# Side-chain changes in a minibinder against SecB

The binder covered an exposed β-strand edge, the neighbouring helices and a loop near the C-terminus of its target, the preprotein translocase subunit SecB from Comamonadaceae.

Target sequence: MSALTVHRPVLRSFRVLACQGDNRGEAAGVAMRLDFQQEIEFGLAVPEVAGAPLMVGVKIKLETVATNHNDASDVARYSSEYEARFYYPAGVTEDAVAPLLDDHDYQYALIAQAYPLAMTHLRRELQAMGLDARELPLGLP

Starting design, 76 residues: GYEWRPSPGSKRPPFYYRYKMQASFLYDPDDGGDPTPLPNGKVEVDADESMSPEEVERSLEMMRAFRRDFLATLPR

Here is the predicted structure of the unmutated complex.
């Protein structure tokens, strides 16, 4: 991944911005339909304070809805939002990184560091809600 | 704080990519607990008027590759 060796921002923070889970019905022994929706935003952010480094932001929003497969009744709902921040070294300019930001391998290398962290949190939360998250597909479908 | 900005040379203000996808699974504990994918999965990228058809296709190709590589590294 040669493009990353020239100007590679470093992951410095990962945060859960919001999360909410609601148990609505019986989950044990129930055939469930699980519906996932994911939104990932990737982009460059510039500091408001002069001299601070450039940052790449990755935001991940997840929605999970579990319903009883047999009667379509609500079982559970979960939503969460995550933010990862990657910082460039001081002095790296927008012009230097602009060609990299449209490169698919460059984007993938950064998103791939954040996505497992979000999925790990999702799994723990669904397990805590009494849902079996061990078999959840964890990549982008 | 930070504010989102277009990259130099970008025609999209502010510069960013937005990827959306959905997937649905049947999870039946009586069948050993393995999830069964349902046929409503999809992947989208928000394209704007400044993106050429080649840029849109590369973004979709990236999402397909990202999905394959990510799924290959995760437990099943």
């Amino acid at each position: 991944m040669s493009a990353l060796t020239v100007h590679r921002p470093v992951l410095r923070s990962f945060r859960v911005l919001a999360c909410q889970g609601d148990n609505r019905g019986e989950a044990a022994g129930v055939a469930m339909r699980l519906d996932f929706q994911q939104e990932i935003e990737f982009g460059l952010a510039v500091p408001e304070v002069a001299g601070a480094p450039l940052m790449v932001g990755v935001k991940i929003k997840l929605e999970t809805v579990a319903t009883n497969h047999n009667d379509a009744s609500d079982v559970a709902r979960y939503s969460s939002e995550y933010e990862a921040r990657f910082y460039y070294p001081a002095g790296v300019t927008e012009d230097a990184v602009a060609p990299l930001l449209d490169d698919h391998d460059y984007q993938y290398a950064l998103i791939a560091q954040a996505y497992p962290l979000a999925m790990t949190h999702l799994r723990r939360e669904l397990q805590a809600m009494g849902l079996d998250a061990r078999e959840l597909p964890l990549g982008l479908p | 704080g930070y504010e989102w900005r277009p990259s130099p040379g970008s025609k999209r203000p502010p510069f960013y990519y937005r990827y959306k996808m959905q997937a649905s699974f049947l999870y039946d504990p009586d069948d050993g607990g393995d999830p069964t994918p349902l046929p409503n999965g999809k992947v989208e990228v928000d394209a704007d008027e400044s993106m050429s058809p080649e840029e849109v296709e590369r973004s979709l190709e990236m999402m397909r590759a990202f999905r394959r590589d990510f799924l290959a590294t995760l437990p099943r």

The binder's two strands paired with the target backbone, while its helix lay against a target helix and the C-terminal loop. All structures and binding outcomes were computed, not measured in the laboratory.

## Design 1: Y27M, P35R and L38S

Following Y27M, P35R and L38S, predicted binding was weaker than for the starting design. Binder Tyr27 had packed on target Met32 and hydrogen-bonded to Asp132, binder Leu38 had rested on target Arg33, and binder Pro35 had grazed target Glu135. The variant could not be placed reliably, so lost packing was only a possible cause.

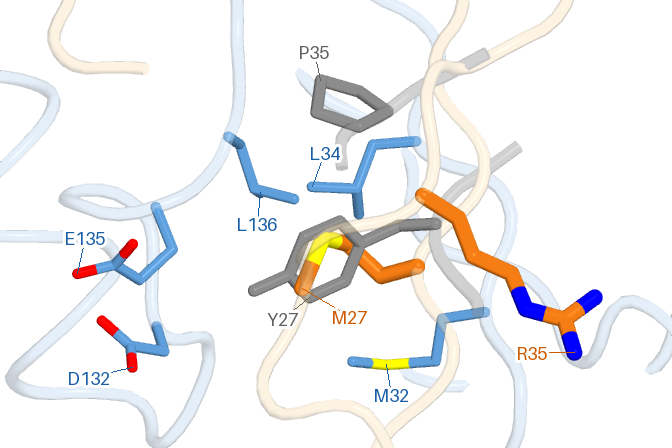
Y27M and P35R near target Met32, Asp132 and Glu135, with old side chains gray, new ones orange and target residues blue. Only one of the repeated predictions is pictured each time, with dashes for its possible hydrogen bonds; the text counts only contacts that most of the models share.

## Design 2: F15Y, P29I and F70W

According to the structural model, F15Y, P29I and F70W decreased binding. Originally, binder Phe15 had touched target Leu101, binder Pro29 target Val30, and binder Phe70 target Tyr115. All three replacements added bulk, but without a dependable complex none could be singled out.

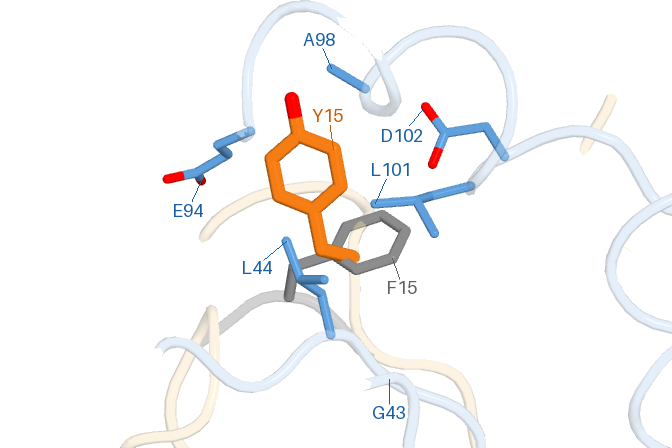
F15Y near target Leu44, Leu101 and Asp102.

## Design 3: R5E and S59T

The predicted outcome of R5E and S59T was no real change in binding. Binder Glu5 lost the arginine's backbone hydrogen bond to target Leu44 and sat near target Glu41, a like charge, while forming a salt bridge with target Lys59. Binder Thr59 gained a hydrogen bond to target His104. Gains and losses may have cancelled.

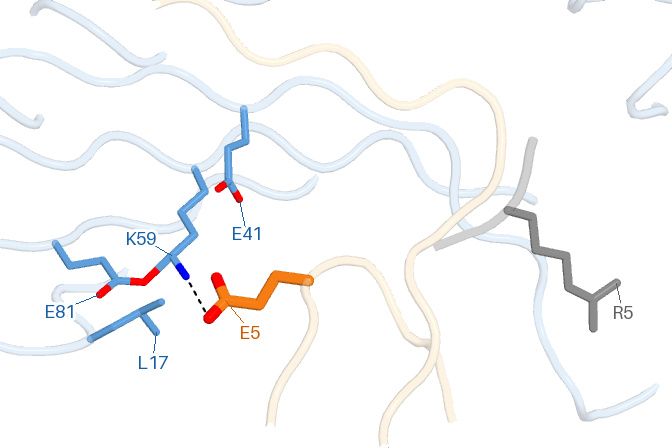
R5E near target Glu41 and Lys59, with the old binder laid onto the new pose.

## Design 4: P8R and Y27F

With P8R and Y27F in place, the binder was expected to bind about as well as before. Binder Arg8 reached target Asp102 to form a salt bridge. Binder Phe27 kept its contacts with target Met32 but lacked the hydroxyl that had bonded to target Asp132, suggesting that this bond was dispensable or compensated.

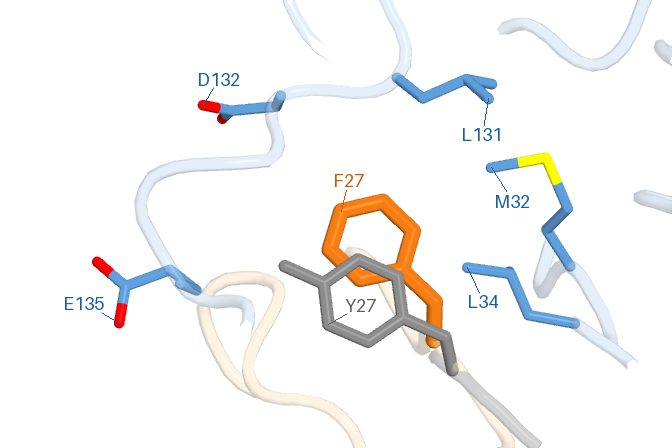
Y27F beside target Met32 and Asp132.

## Design 5: M21K and R67Y

When M21K and R67Y were introduced, the computed verdict was impaired binding. Binder Met21 had lain against target Gln38, and binder Arg67 against target Leu140. Burying a lysine's charge could have been costly, although no reliable pose emerged to support this. The starting design remained the best design so far.

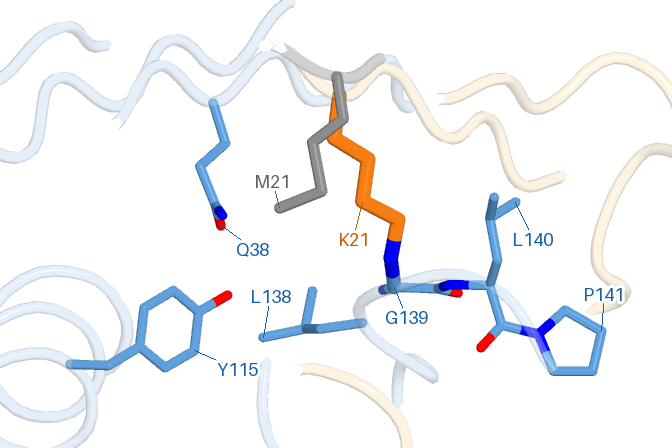
M21K near target Gln38, Tyr115 and Leu140.

## Design 6: A65R

Compared with the best design so far, A65R was predicted to enhance affinity greatly. Ala65, on the binder helix, had made no lasting contact. Arginine formed a salt bridge with target Asp105 and packed against target Tyr108, so its long chain and charged tip apparently suited an aromatic ring beside an acid. As the only change, it earned the credit and was carried forward.

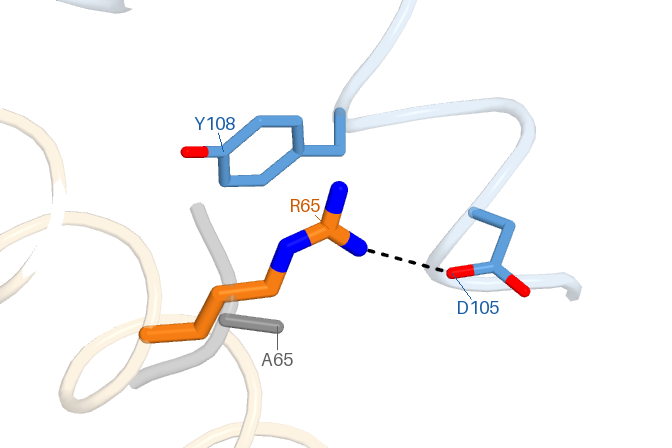
A65R beside target Asp105 and Tyr108.

## Design 7: K20R and Q22T

Following K20R and Q22T, the modelled complex showed improved binding. On the binder's second strand, Arg20 added a salt bridge to target Glu39, which lysine had merely touched. Binder Thr22 settled against target Gln37, which glutamine had only brushed, and its β-branched shape may also have favored the strand. Both changes were kept, their shares unresolved.

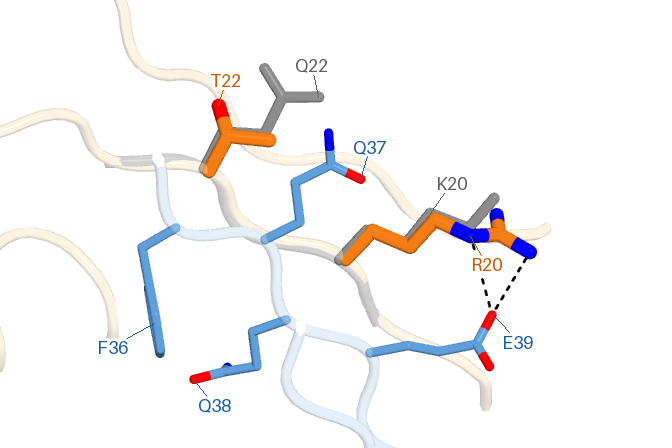
K20R and Q22T opposite target Gln37 and Glu39.

## Design 8: S7R, A23N and F70W

According to the structural model, S7R, A23N and F70W increased binding. Binder Arg7 gave a previously unengaged loop position a salt bridge with target Asp102, and binder Asn23 added a hydrogen bond to target Gln38. On the binder helix, Trp70 retained phenylalanine's contacts with target Tyr115 and Pro137, reached target Met119 and Gly139, and hydrogen-bonded to the Pro137 backbone, as an indole can and a phenyl ring cannot.

All three were carried forward. F70W had also appeared in Design 2, which showed why a group's result cannot be assigned to each member.

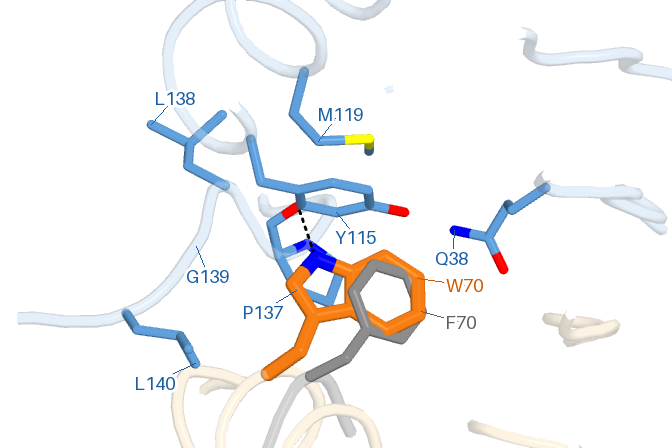
F70W among target Tyr115, Met119, Pro137 and Gly139.

## Design 9: P35I

The computed outcome of P35I was essentially unchanged binding. In a binder loop, isoleucine kept proline's contact with target Glu135, added a backbone hydrogen bond to it and touched target Leu136. Binder Phe25 and Tyr27 lost contacts with that same target loop, perhaps offsetting the gain. Design 8 remained the best design so far.

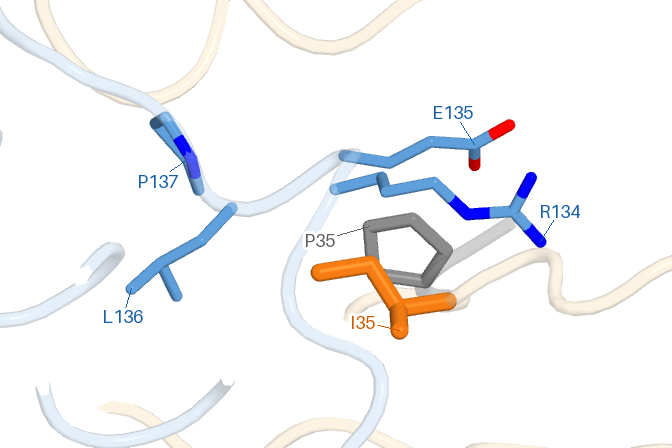
P35I beside target Glu135 and Leu136.

## Design 10: M21L and D69Y

With M21L and D69Y in place, the binder was expected to bind far worse. Branched leucine at binder position 21 lost methionine's contact with target Tyr115. Binder Tyr69 gave up aspartate's hydrogen bond to target Tyr108 and lay against target Pro141 instead. Binder Phe25 also lost packing on the target's C-terminal loop, suggesting a wider disturbance that either change could have caused.

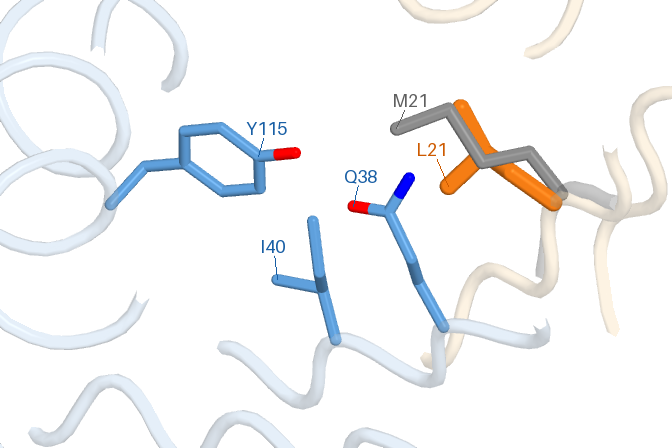
M21L near target Gln38, Ile40 and Tyr115.

## Design 11: F25Y and R65P

When F25Y and R65P were introduced, the predicted verdict was severely impaired binding. Binder Tyr25 stayed paired with the target strand but lost contact with target Leu136. Binder Pro65 still touched target Tyr108 but could not form the salt bridge to Asp105. That loss, and proline's tendency to disrupt helices, offered a likely explanation, though F25Y may have contributed.

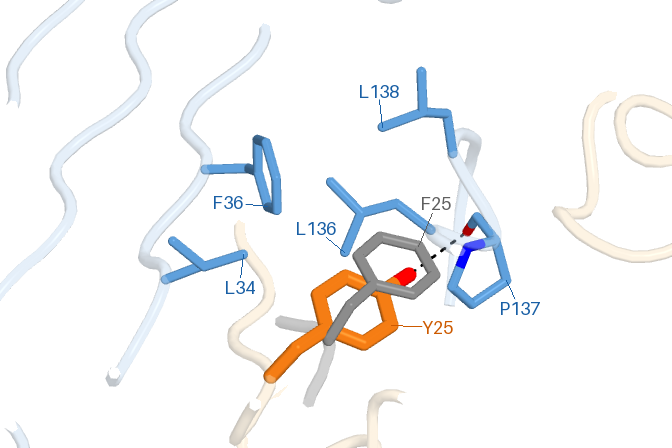
F25Y among target Phe36, Leu136 and Pro137.

## Design 12: E3R, Y16F and F25K

Compared with the best design so far, E3R, Y16F and F25K were predicted to reduce affinity sharply. All three binder positions had paired with the target backbone, and Phe25 had nestled against target Phe36, Leu136 and Pro137. Lysine probably suited that nonpolar patch poorly, but the variant's placement was too uncertain to tell.

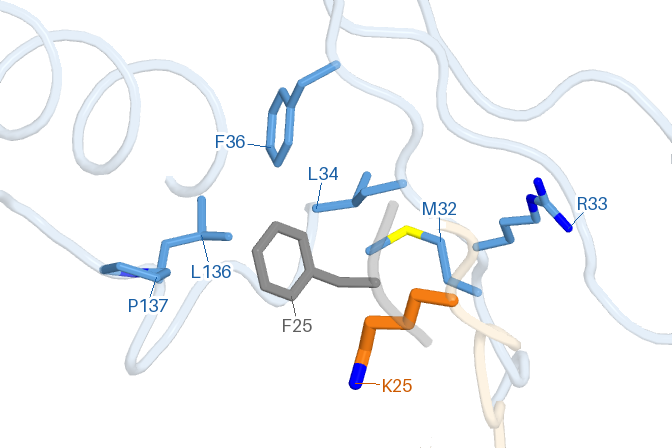
F25K near target Phe36, Leu136 and Pro137, with the variant laid onto the earlier design's pose.

## Design 13: R5M and L38R

Following R5M and L38R, the modelled complex showed impaired binding. Binder Met5 preserved the backbone bond to target Leu44 but lost a salt bridge that arginine had by now formed with target Glu94. Binder Arg38 replaced leucine's packing on target Arg33 with a like charge. Since Design 3 had tolerated losing binder Arg5, albeit in another background, position 38 was the likelier cause.

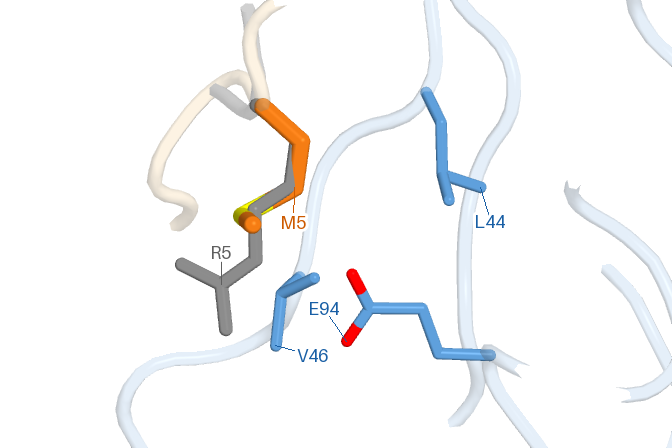
R5M near target Leu44, Val46 and Glu94.

## Design 14: N23D

According to the structural model, N23D left binding unaffected. Binder Asp23 kept the backbone pairing with target Phe36 but lost the hydrogen bond to target Gln38, and binder Met21 lost contact with target Tyr115. The same losses had occurred in Designs 10 and 11, so alone they probably did not explain those declines.

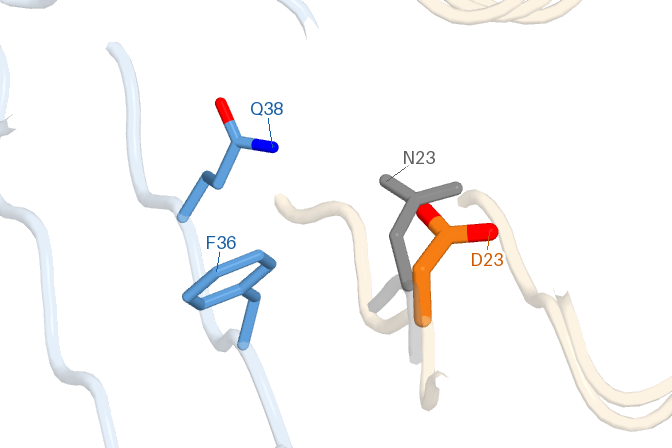
N23D beside target Phe36 and Gln38.

## Design 15: F15M

The predicted outcome of F15M was no appreciable change in binding. Methionine kept phenylalanine's contact with target Glu41 and also touched target Lys59. This binder loop position apparently did not require a ring.

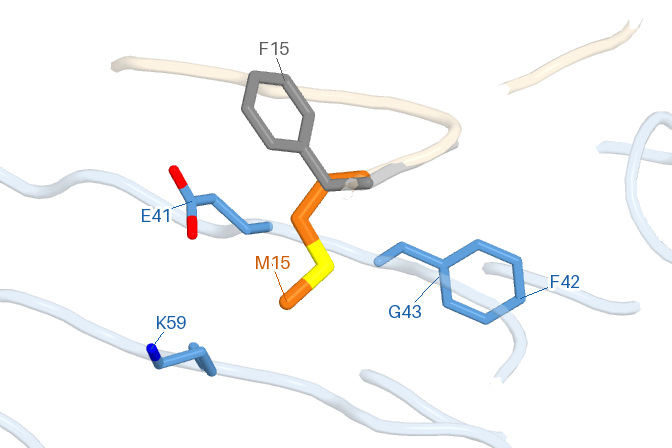
F15M near target Glu41 and Lys59.

## Design 16: R65I and D69F

With R65I and D69F in place, the binder was expected to bind much more weakly. Neither hydrophobic replacement held a steady contact, and the binder helix lost both its salt bridge to target Asp105 and its hydrogen bond to target Tyr108. This patch seemed to need matched polar partners.

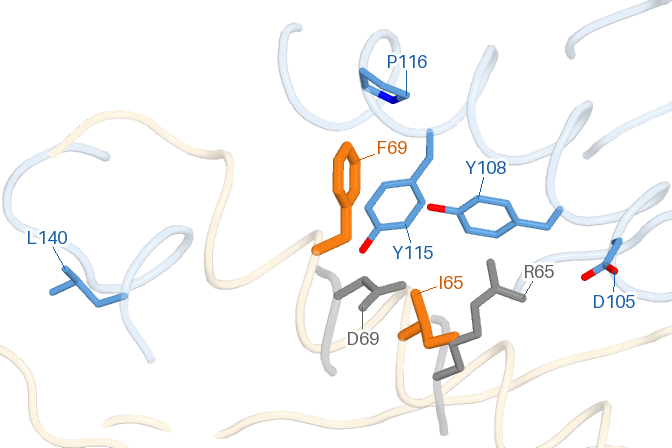
R65I and D69F near target Asp105, Tyr108 and Leu140.

## Design 17: Y17G and S59R

When Y17G and S59R were introduced, the computed verdict on binding was no change. Binder Gly17 maintained the backbone pairing with target Phe42 but lost tyrosine's packing and its hydrogen bond to target Asp102. Binder Arg59 traded serine's hydrogen bond to target His104 for a salt bridge with Asp102, possibly compensating.

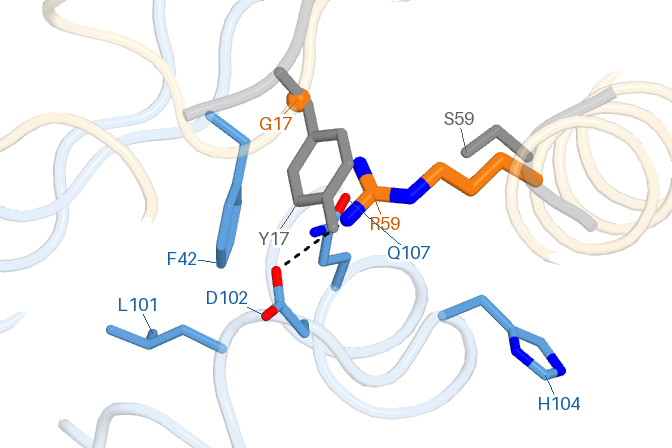
Y17G and S59R near target Phe42, Asp102 and His104.

## Design 18: R20S and T22H

Compared with the best design so far, R20S and T22H were predicted to preserve affinity. Binder Ser20 lost the salt bridge to target Glu39, while binder His22 exchanged packing on target Gln37 for a hydrogen bond to the backbone of target Phe36. The bridge therefore appeared replaceable.

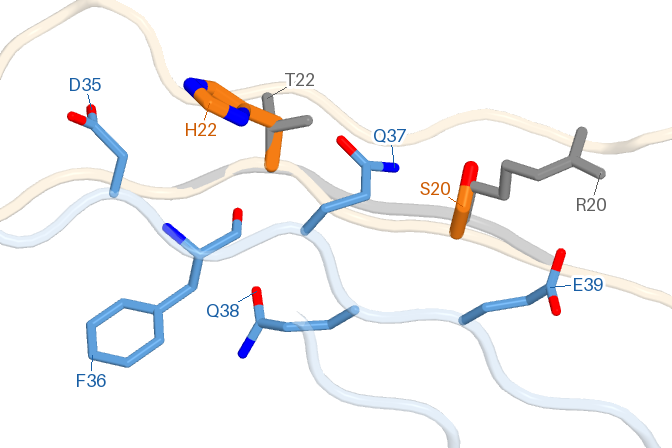
R20S and T22H opposite target Phe36, Gln37 and Glu39.

## The design carrying S7R, K20R, Q22T, A23N, A65R and F70W

Design 8 ranked best overall, with a confidently modelled interface and far better predicted binding than the starting design.

Final sequence: GYEWRPRPGSKRPPFYYRYRMTNSFLYDPDDGGDPTPLPNGKVEVDADESMSPEEVERSLEMMRRFRRDWLATLPR

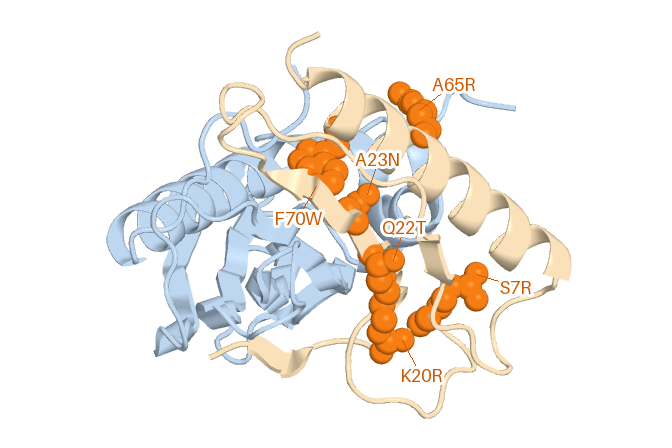
The final complex, with the target pale blue, the binder pale orange and side chains that differ from the start as orange spheres.

The predictions favored a binder whose strands paired with the target backbone between Met32 and Glu48, and whose helix presented Arg65 to target Asp105 and Tyr108. That arginine was the only individually isolated gain. Grouped changes supported binder Asp69 facing target Tyr108, flexible Met21 beside target Gln38, nonpolar Phe25 against target Phe36, and Leu38 against target Arg33. Binder Trp70 near target Pro137 and Arg7 near target Asp102 belonged to a favored combination, while binder positions 15, 17, 20, 22, 23, 35 and 59 accepted alternatives, sometimes in pairs.

The predictions disfavored combinations that placed lysine at binder position 21 or 25, serine or arginine at 38, proline or isoleucine at 65, or an aromatic ring at 69.